Student: The target is a DUF1284 domain-containing protein from Clostridium.

Target sequence: MIKLRPHHLLCLQGYEGKGYDEFFTKNMDKIYDALNNDFSILFQLQTHNDSICECCPNKIDEFNCNSNEKIIAMDNKVLSKFNLKPNGVYNFHHTIEFINSKITYDIFENICGSCEWYDLGICKEKIFKK

Starting minibinder: MTEKEYIKLMERKQKDFREEREERKEDFAEEHAGDSEADKEAVAEFKQELYESGKEFAKEAGEITDKWIAEQ

All structures and binding outcomes here are computed predictions, and none is measured.

Say we engineer Q14L/R18L into the binder. Gain, loss, or no real change in binding?

Tutor: A large predicted loss. On the binder's first helix, Q14 hydrogen-bonds to the backbone of target L42, and R18 forms a salt bridge with target D38. Leucine can do neither, which may explain why no reliable binding arrangement emerges, though the two mutations are not separated. The starting design remains the current lead.

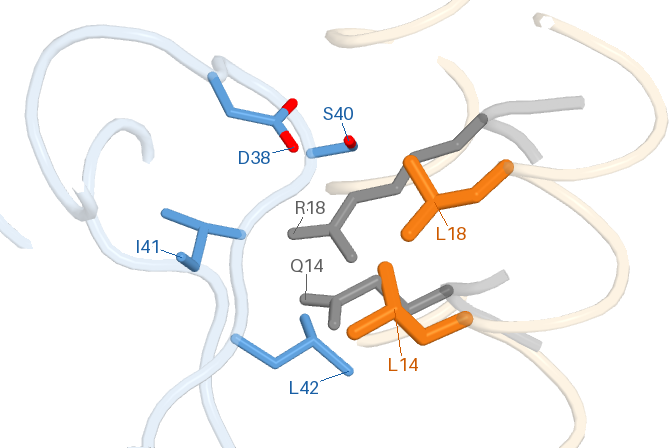
Q14L/R18L near target D38, S40 and L42, with old side chains gray, new ones orange and target residues blue. The close-ups each come from a single predicted structure, whose polar contacts are dashed; some don't hold up in repeat predictions, and the text doesn't count them.

Student: Summarise the binding consequence of Q14R/R21A.

Tutor: Essentially unaltered binding is predicted. A21 gives up a salt bridge to target D38, but R14 makes its own, and hydrogen-bonds to target S40 instead of L42 as the binder shifts. One arginine may compensate for the other. Neither mutation is kept.

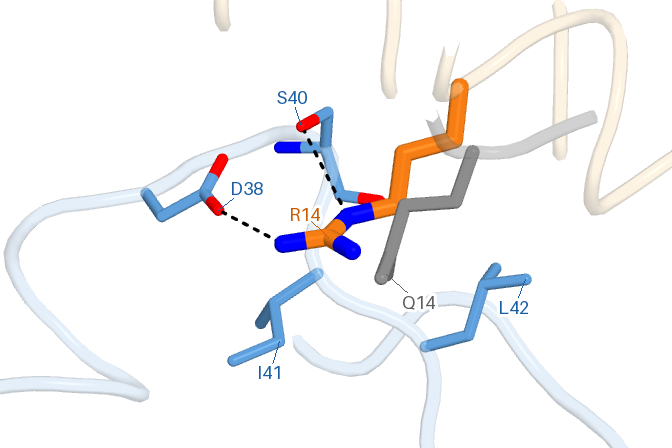
Q14R beside target D38, S40, I41 and L42.

Student: Does S53R/D66E reduce the binder's affinity?

Tutor: No, predicted affinity increases, and this becomes the current lead. Neither original residue, both on the second helix, touches the target steadily; afterwards R53 still does not, and E66 only grazes target H94. The binder shifts, moving its I7 from target Q44 to V89, while its Q14 gains a hydrogen bond to the target's S40 backbone. The mutated residues' own contacts do not explain the gain, and neither earns credit alone.

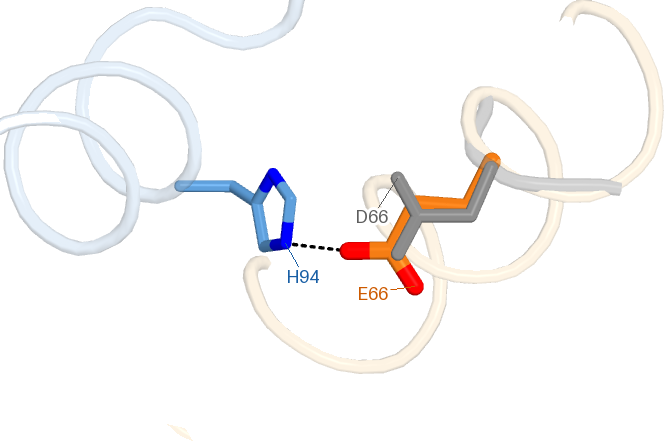
D66E near target H94, with the old binder overlaid on the new pose.

Student: Classify the effect of K55R on binding: increased, decreased or unchanged?

Tutor: Unchanged, in the prediction. On the second helix, K55 rests against target F39. Arginine does too, adding a salt bridge to target E97 without evident benefit, so lysine stays.

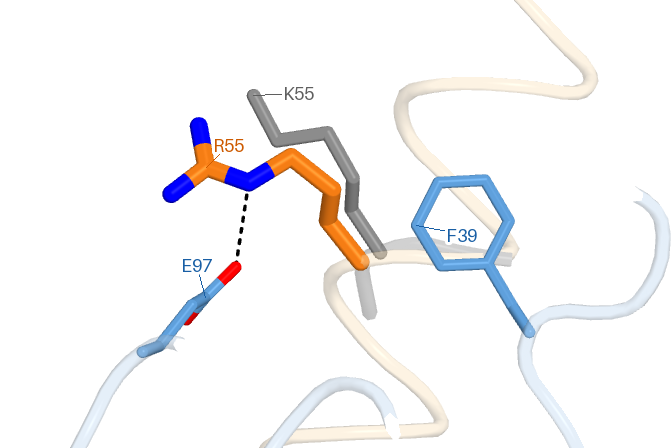
K55R with target F39 and E97.

Student: Does binding get worse or better with R18H/K55L?

Tutor: Much worse, by prediction, so both are dropped. H18 hydrogen-bonds to target D38 and S40 but loses the D38 salt bridge, L55 loses contact with target F39, and the binder shifts. Shorter, mostly neutral histidine may be a poor partner for aspartate, but this step cannot apportion the blame.

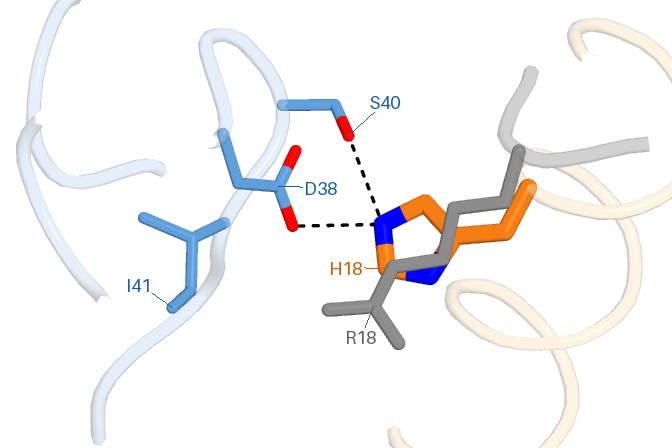
R18H near target D38, S40 and I41.

Student: Say we introduce F57Y. Gain, loss, or no real change?

Tutor: No real change is predicted. Either ring on the second helix lies against target S40, and the added hydroxyl finds no steady partner. F57 stays.

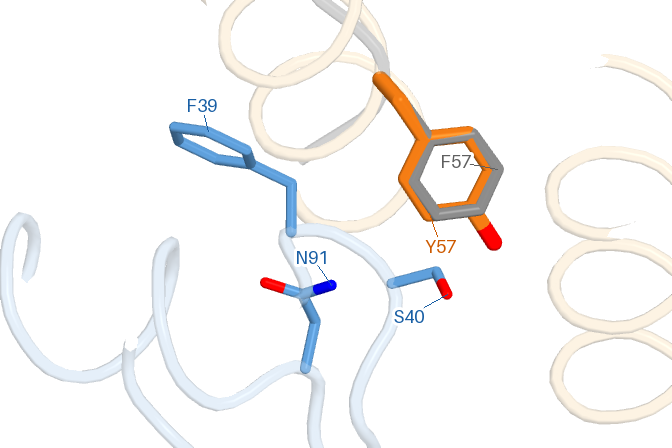
F57Y among target F39, S40 and N91.

Student: Sum up what F17T does to binding.

Tutor: Reduced binding is predicted. Threonine, on the first helix, still touches target S40, but the binder shifts and its Q14 loses the bond to that residue's backbone. The large phenyl ring may hold the helix in position better than a small branched side chain, and the current lead retains it.

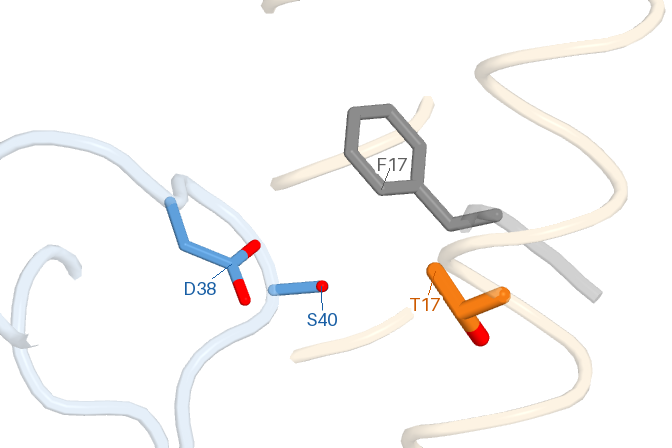
F17T near target D38 and S40.

Student: Does E11K/F17I reduce affinity?

Tutor: Yes, computed affinity falls sharply, and the pair is discarded. On the first helix, E11 brushes target M1 and L42, and K11 only M1. I17 still meets target S40, yet binder Q14 again loses its hold there. That fits a need for the ring at 17, although the charge reversal may also contribute.

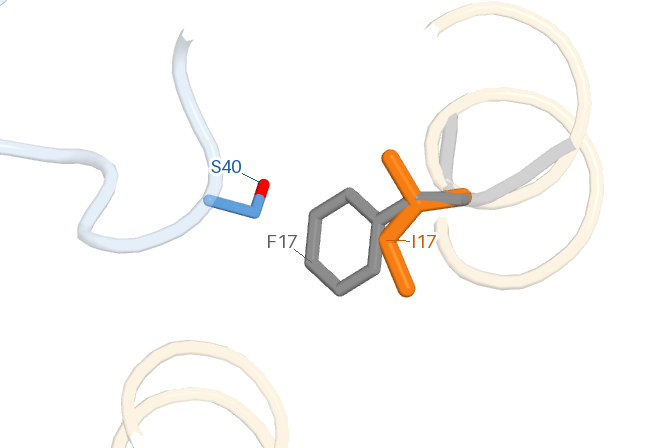
F17I beside target S40, with the old binder overlaid on the new pose.

Student: Is binding increased, decreased or unchanged with A58V?

Tutor: Increased, according to the prediction. On the second helix, alanine hardly reaches target F39, N91, H93 and H94. Valine's two extra methyl groups bring it against the rings of F39, H93 and H94, plausibly filling spare room. Binder F17 also gains contact with target F39, and binder K55 forms a salt bridge to target E97. A58V joins S53R/D66E in the current lead.

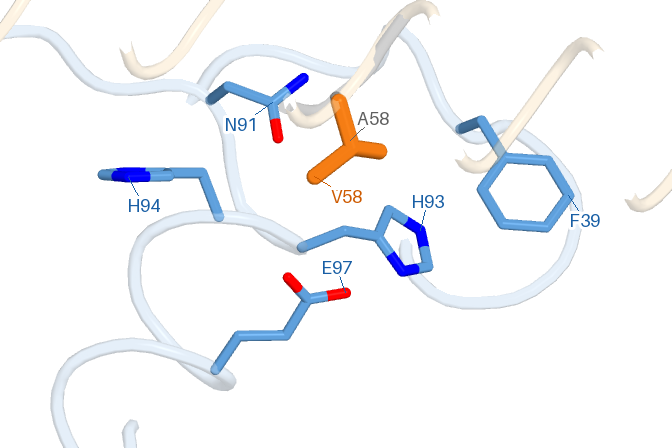
A58V among target F39, N91, H93, H94 and E97.

Student: Is binding worse or better with Q14N/F17I?

Tutor: Far worse, as modelled, so neither is kept. N14 still touches target L42 but loses the S40 backbone bond, perhaps because asparagine is one carbon shorter. I17 loses target F39 and only skims S40. Both mutations reduce contact with the same loop, and either could be responsible.

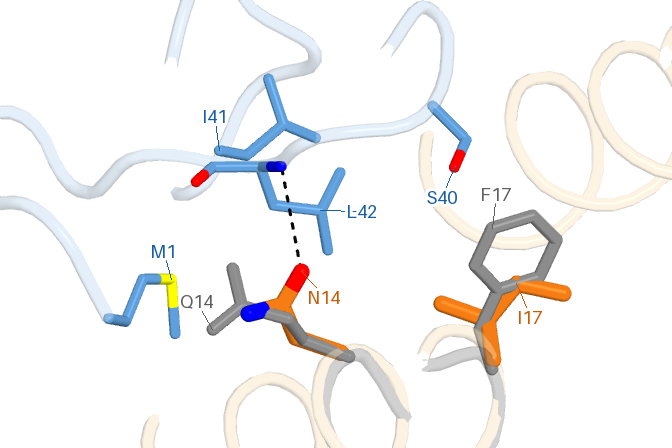
Q14N/F17I near target M1, S40 and L42, with the old binder overlaid on the new pose.

Student: Suppose we make K55V. Gain, loss, or no real change?

Tutor: No real change is expected. Valine forfeits the salt bridge to target E97 and scarcely reaches F39, suggesting that these lysine contacts contribute little. The current lead stands.

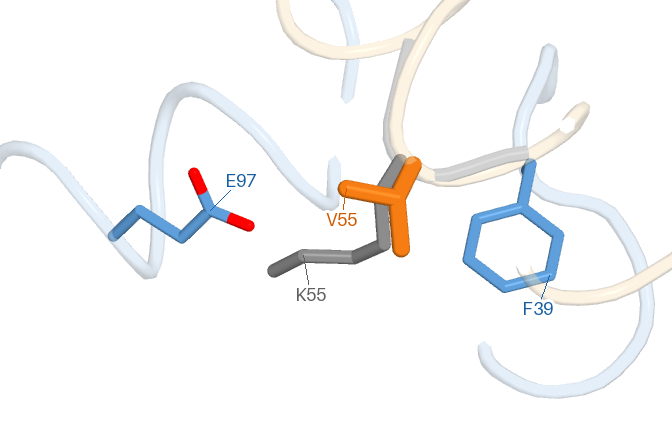
K55V near target F39 and E97.

Student: Summarise the consequence of E11L/I69L.

Tutor: Predicted binding is about the same. L11 settles against target L42, which glutamate only brushes. Near the second helix's end, L69 reaches target K85, where isoleucine has no lasting contact. The extra packing brings no clear advantage and is not carried forward.

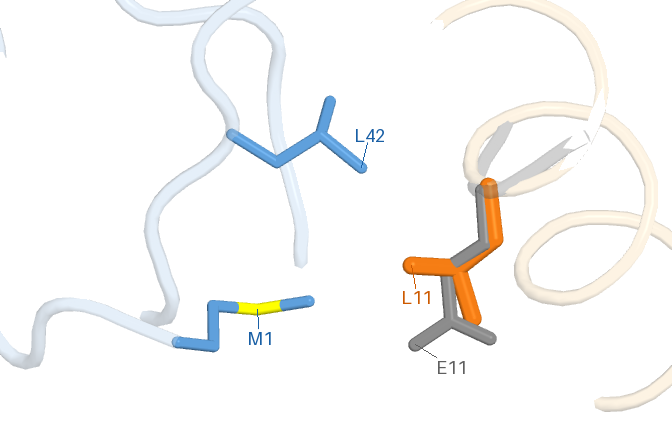
E11L beside target M1 and L42.

Student: Does K55I reduce affinity?

Tutor: No, modelled affinity seems steady. Isoleucine keeps contact with target F39 but cannot pair with E97. Surface salt bridges often yield little because water competes for both charges, which may apply here. K55 stays.

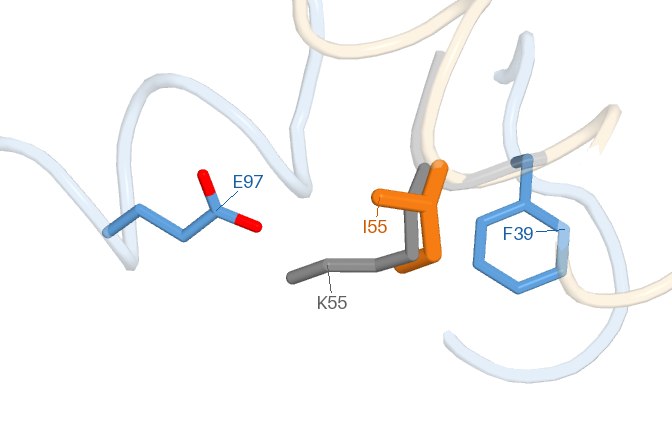
K55I with target F39 and E97.

Student: How would you classify the effect of E11L/K55R on binding?

Tutor: Unchanged, as computed. L11 again sits more fully against target L42, and R55 preserves lysine's contacts with target F39 and E97, while binder F17 loses F39. The current lead stays as it is.

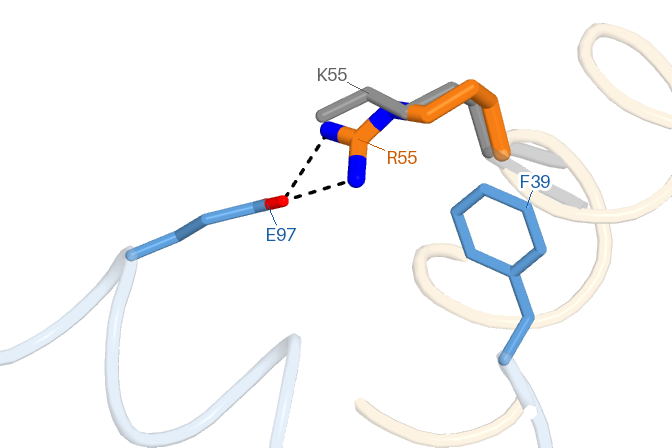
K55R beside target F39 and E97.

Student: Does I69L alone make binding worse or better?

Tutor: Most likely neither, the prediction says. Leucine gains contact with target K85, but touching a flexible lysine in a loop may be worth little. I69 is retained.

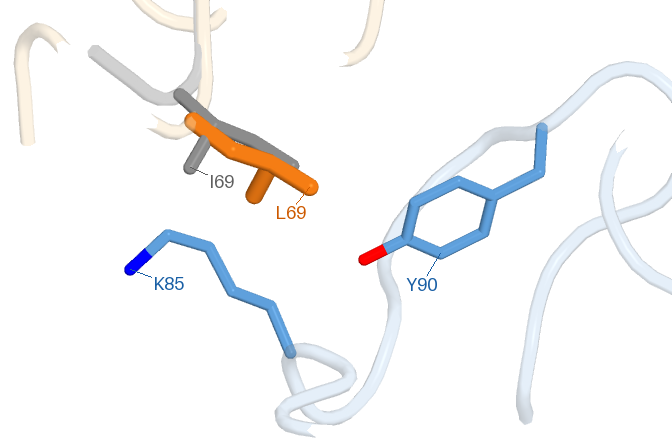
I69L near target K85 and Y90.

Student: Say we combine them as K55R/I69L. Gain, loss, or no real change?

Tutor: No real predicted change. R55 matches lysine's contacts with target F39 and E97, and L69 adds target K85. Together they offer no more than they do separately, and neither is adopted.

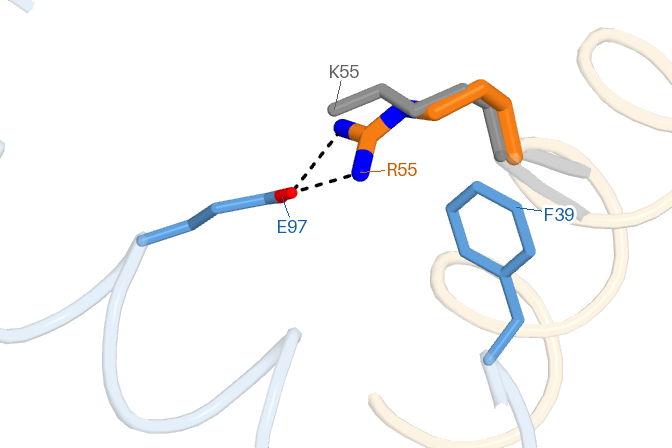
K55R alongside target F39 and E97.

Student: Summarise what Y6F/E30R means for binding.

Tutor: Largely unaltered binding is expected, so these first-helix mutations are not kept. Lacking the hydroxyl, F6 loses the hydrogen bond to the target's V89 backbone and leans on Y90 instead. Binder position 30 has no steady contact either way. Other contacts come and go, including a new one between binder T65 and target H94, so gains may offset losses.

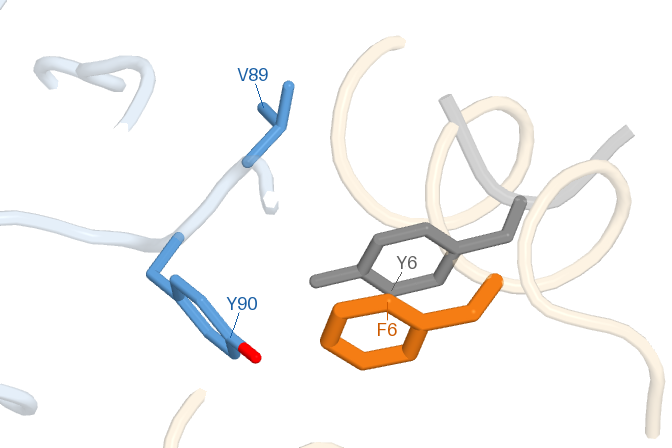
Y6F beside target V89 and Y90.

Student: Does K55R alone reduce affinity now that V58 is present?

Tutor: No, predicted affinity holds steady. Both long, positive side chains lie against target F39 and pair with E97, so they appear interchangeable. The current lead keeps lysine.

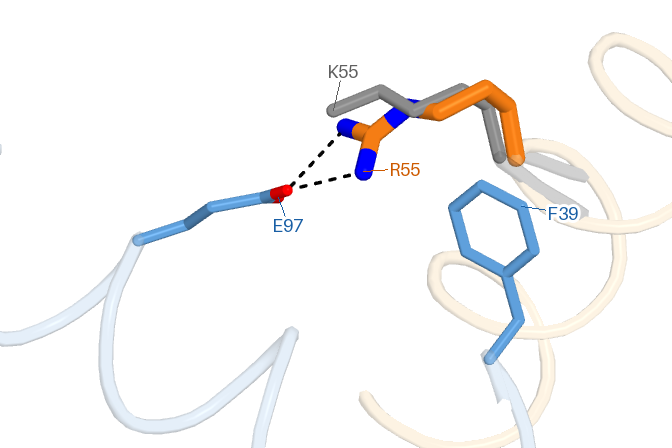
K55R near target F39 and E97.

Student: Which design is best overall?

Tutor: The one carrying S53R/A58V/D66E. It is predicted to bind far better than the start, with a confidently modelled interface.

Final sequence: MTEKEYIKLMERKQKDFREEREERKEDFAEEHAGDSEADKEAVAEFKQELYERGKEFVKEAGEITEKWIAEQ

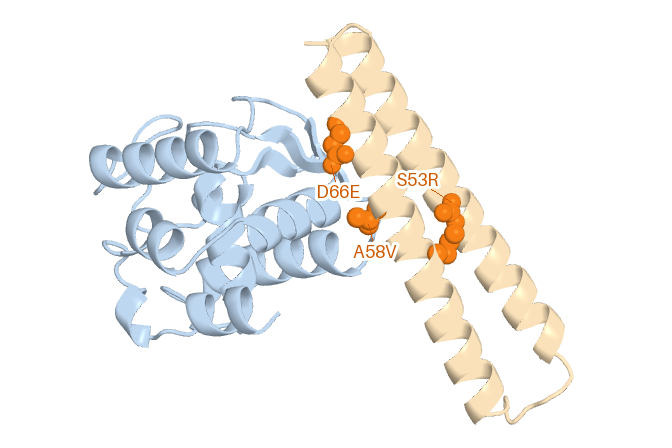
The whole complex, with the target pale blue, the binder pale orange and the S53R/A58V/D66E side chains as orange spheres.

Student: What does this target want from a binder?

Tutor: The predictions favor a firm hold on the target's D38 to L42 stretch. On the binder's first helix, that means a long hydrogen-bonding side chain at 14, phenylalanine at 17 against target F39 and S40, and arginine at 18 to pair with target D38. On the second helix, they favor valine over alanine at 58, a compact hydrophobic group meeting target F39, H93 and H94. S53R/D66E helps as a pair, for unclear reasons.

Binder position 55 accepts lysine, arginine, valine or isoleucine, and 57 takes either phenylalanine or tyrosine. Extra leucine contacts at 11 and 69 bring no clear predicted gain, so more contact is not automatically better.

The predictions argue against shrinking F17. They also disfavor variants with leucine or asparagine at 14, or leucine or histidine at 18, though that evidence comes only from paired mutations.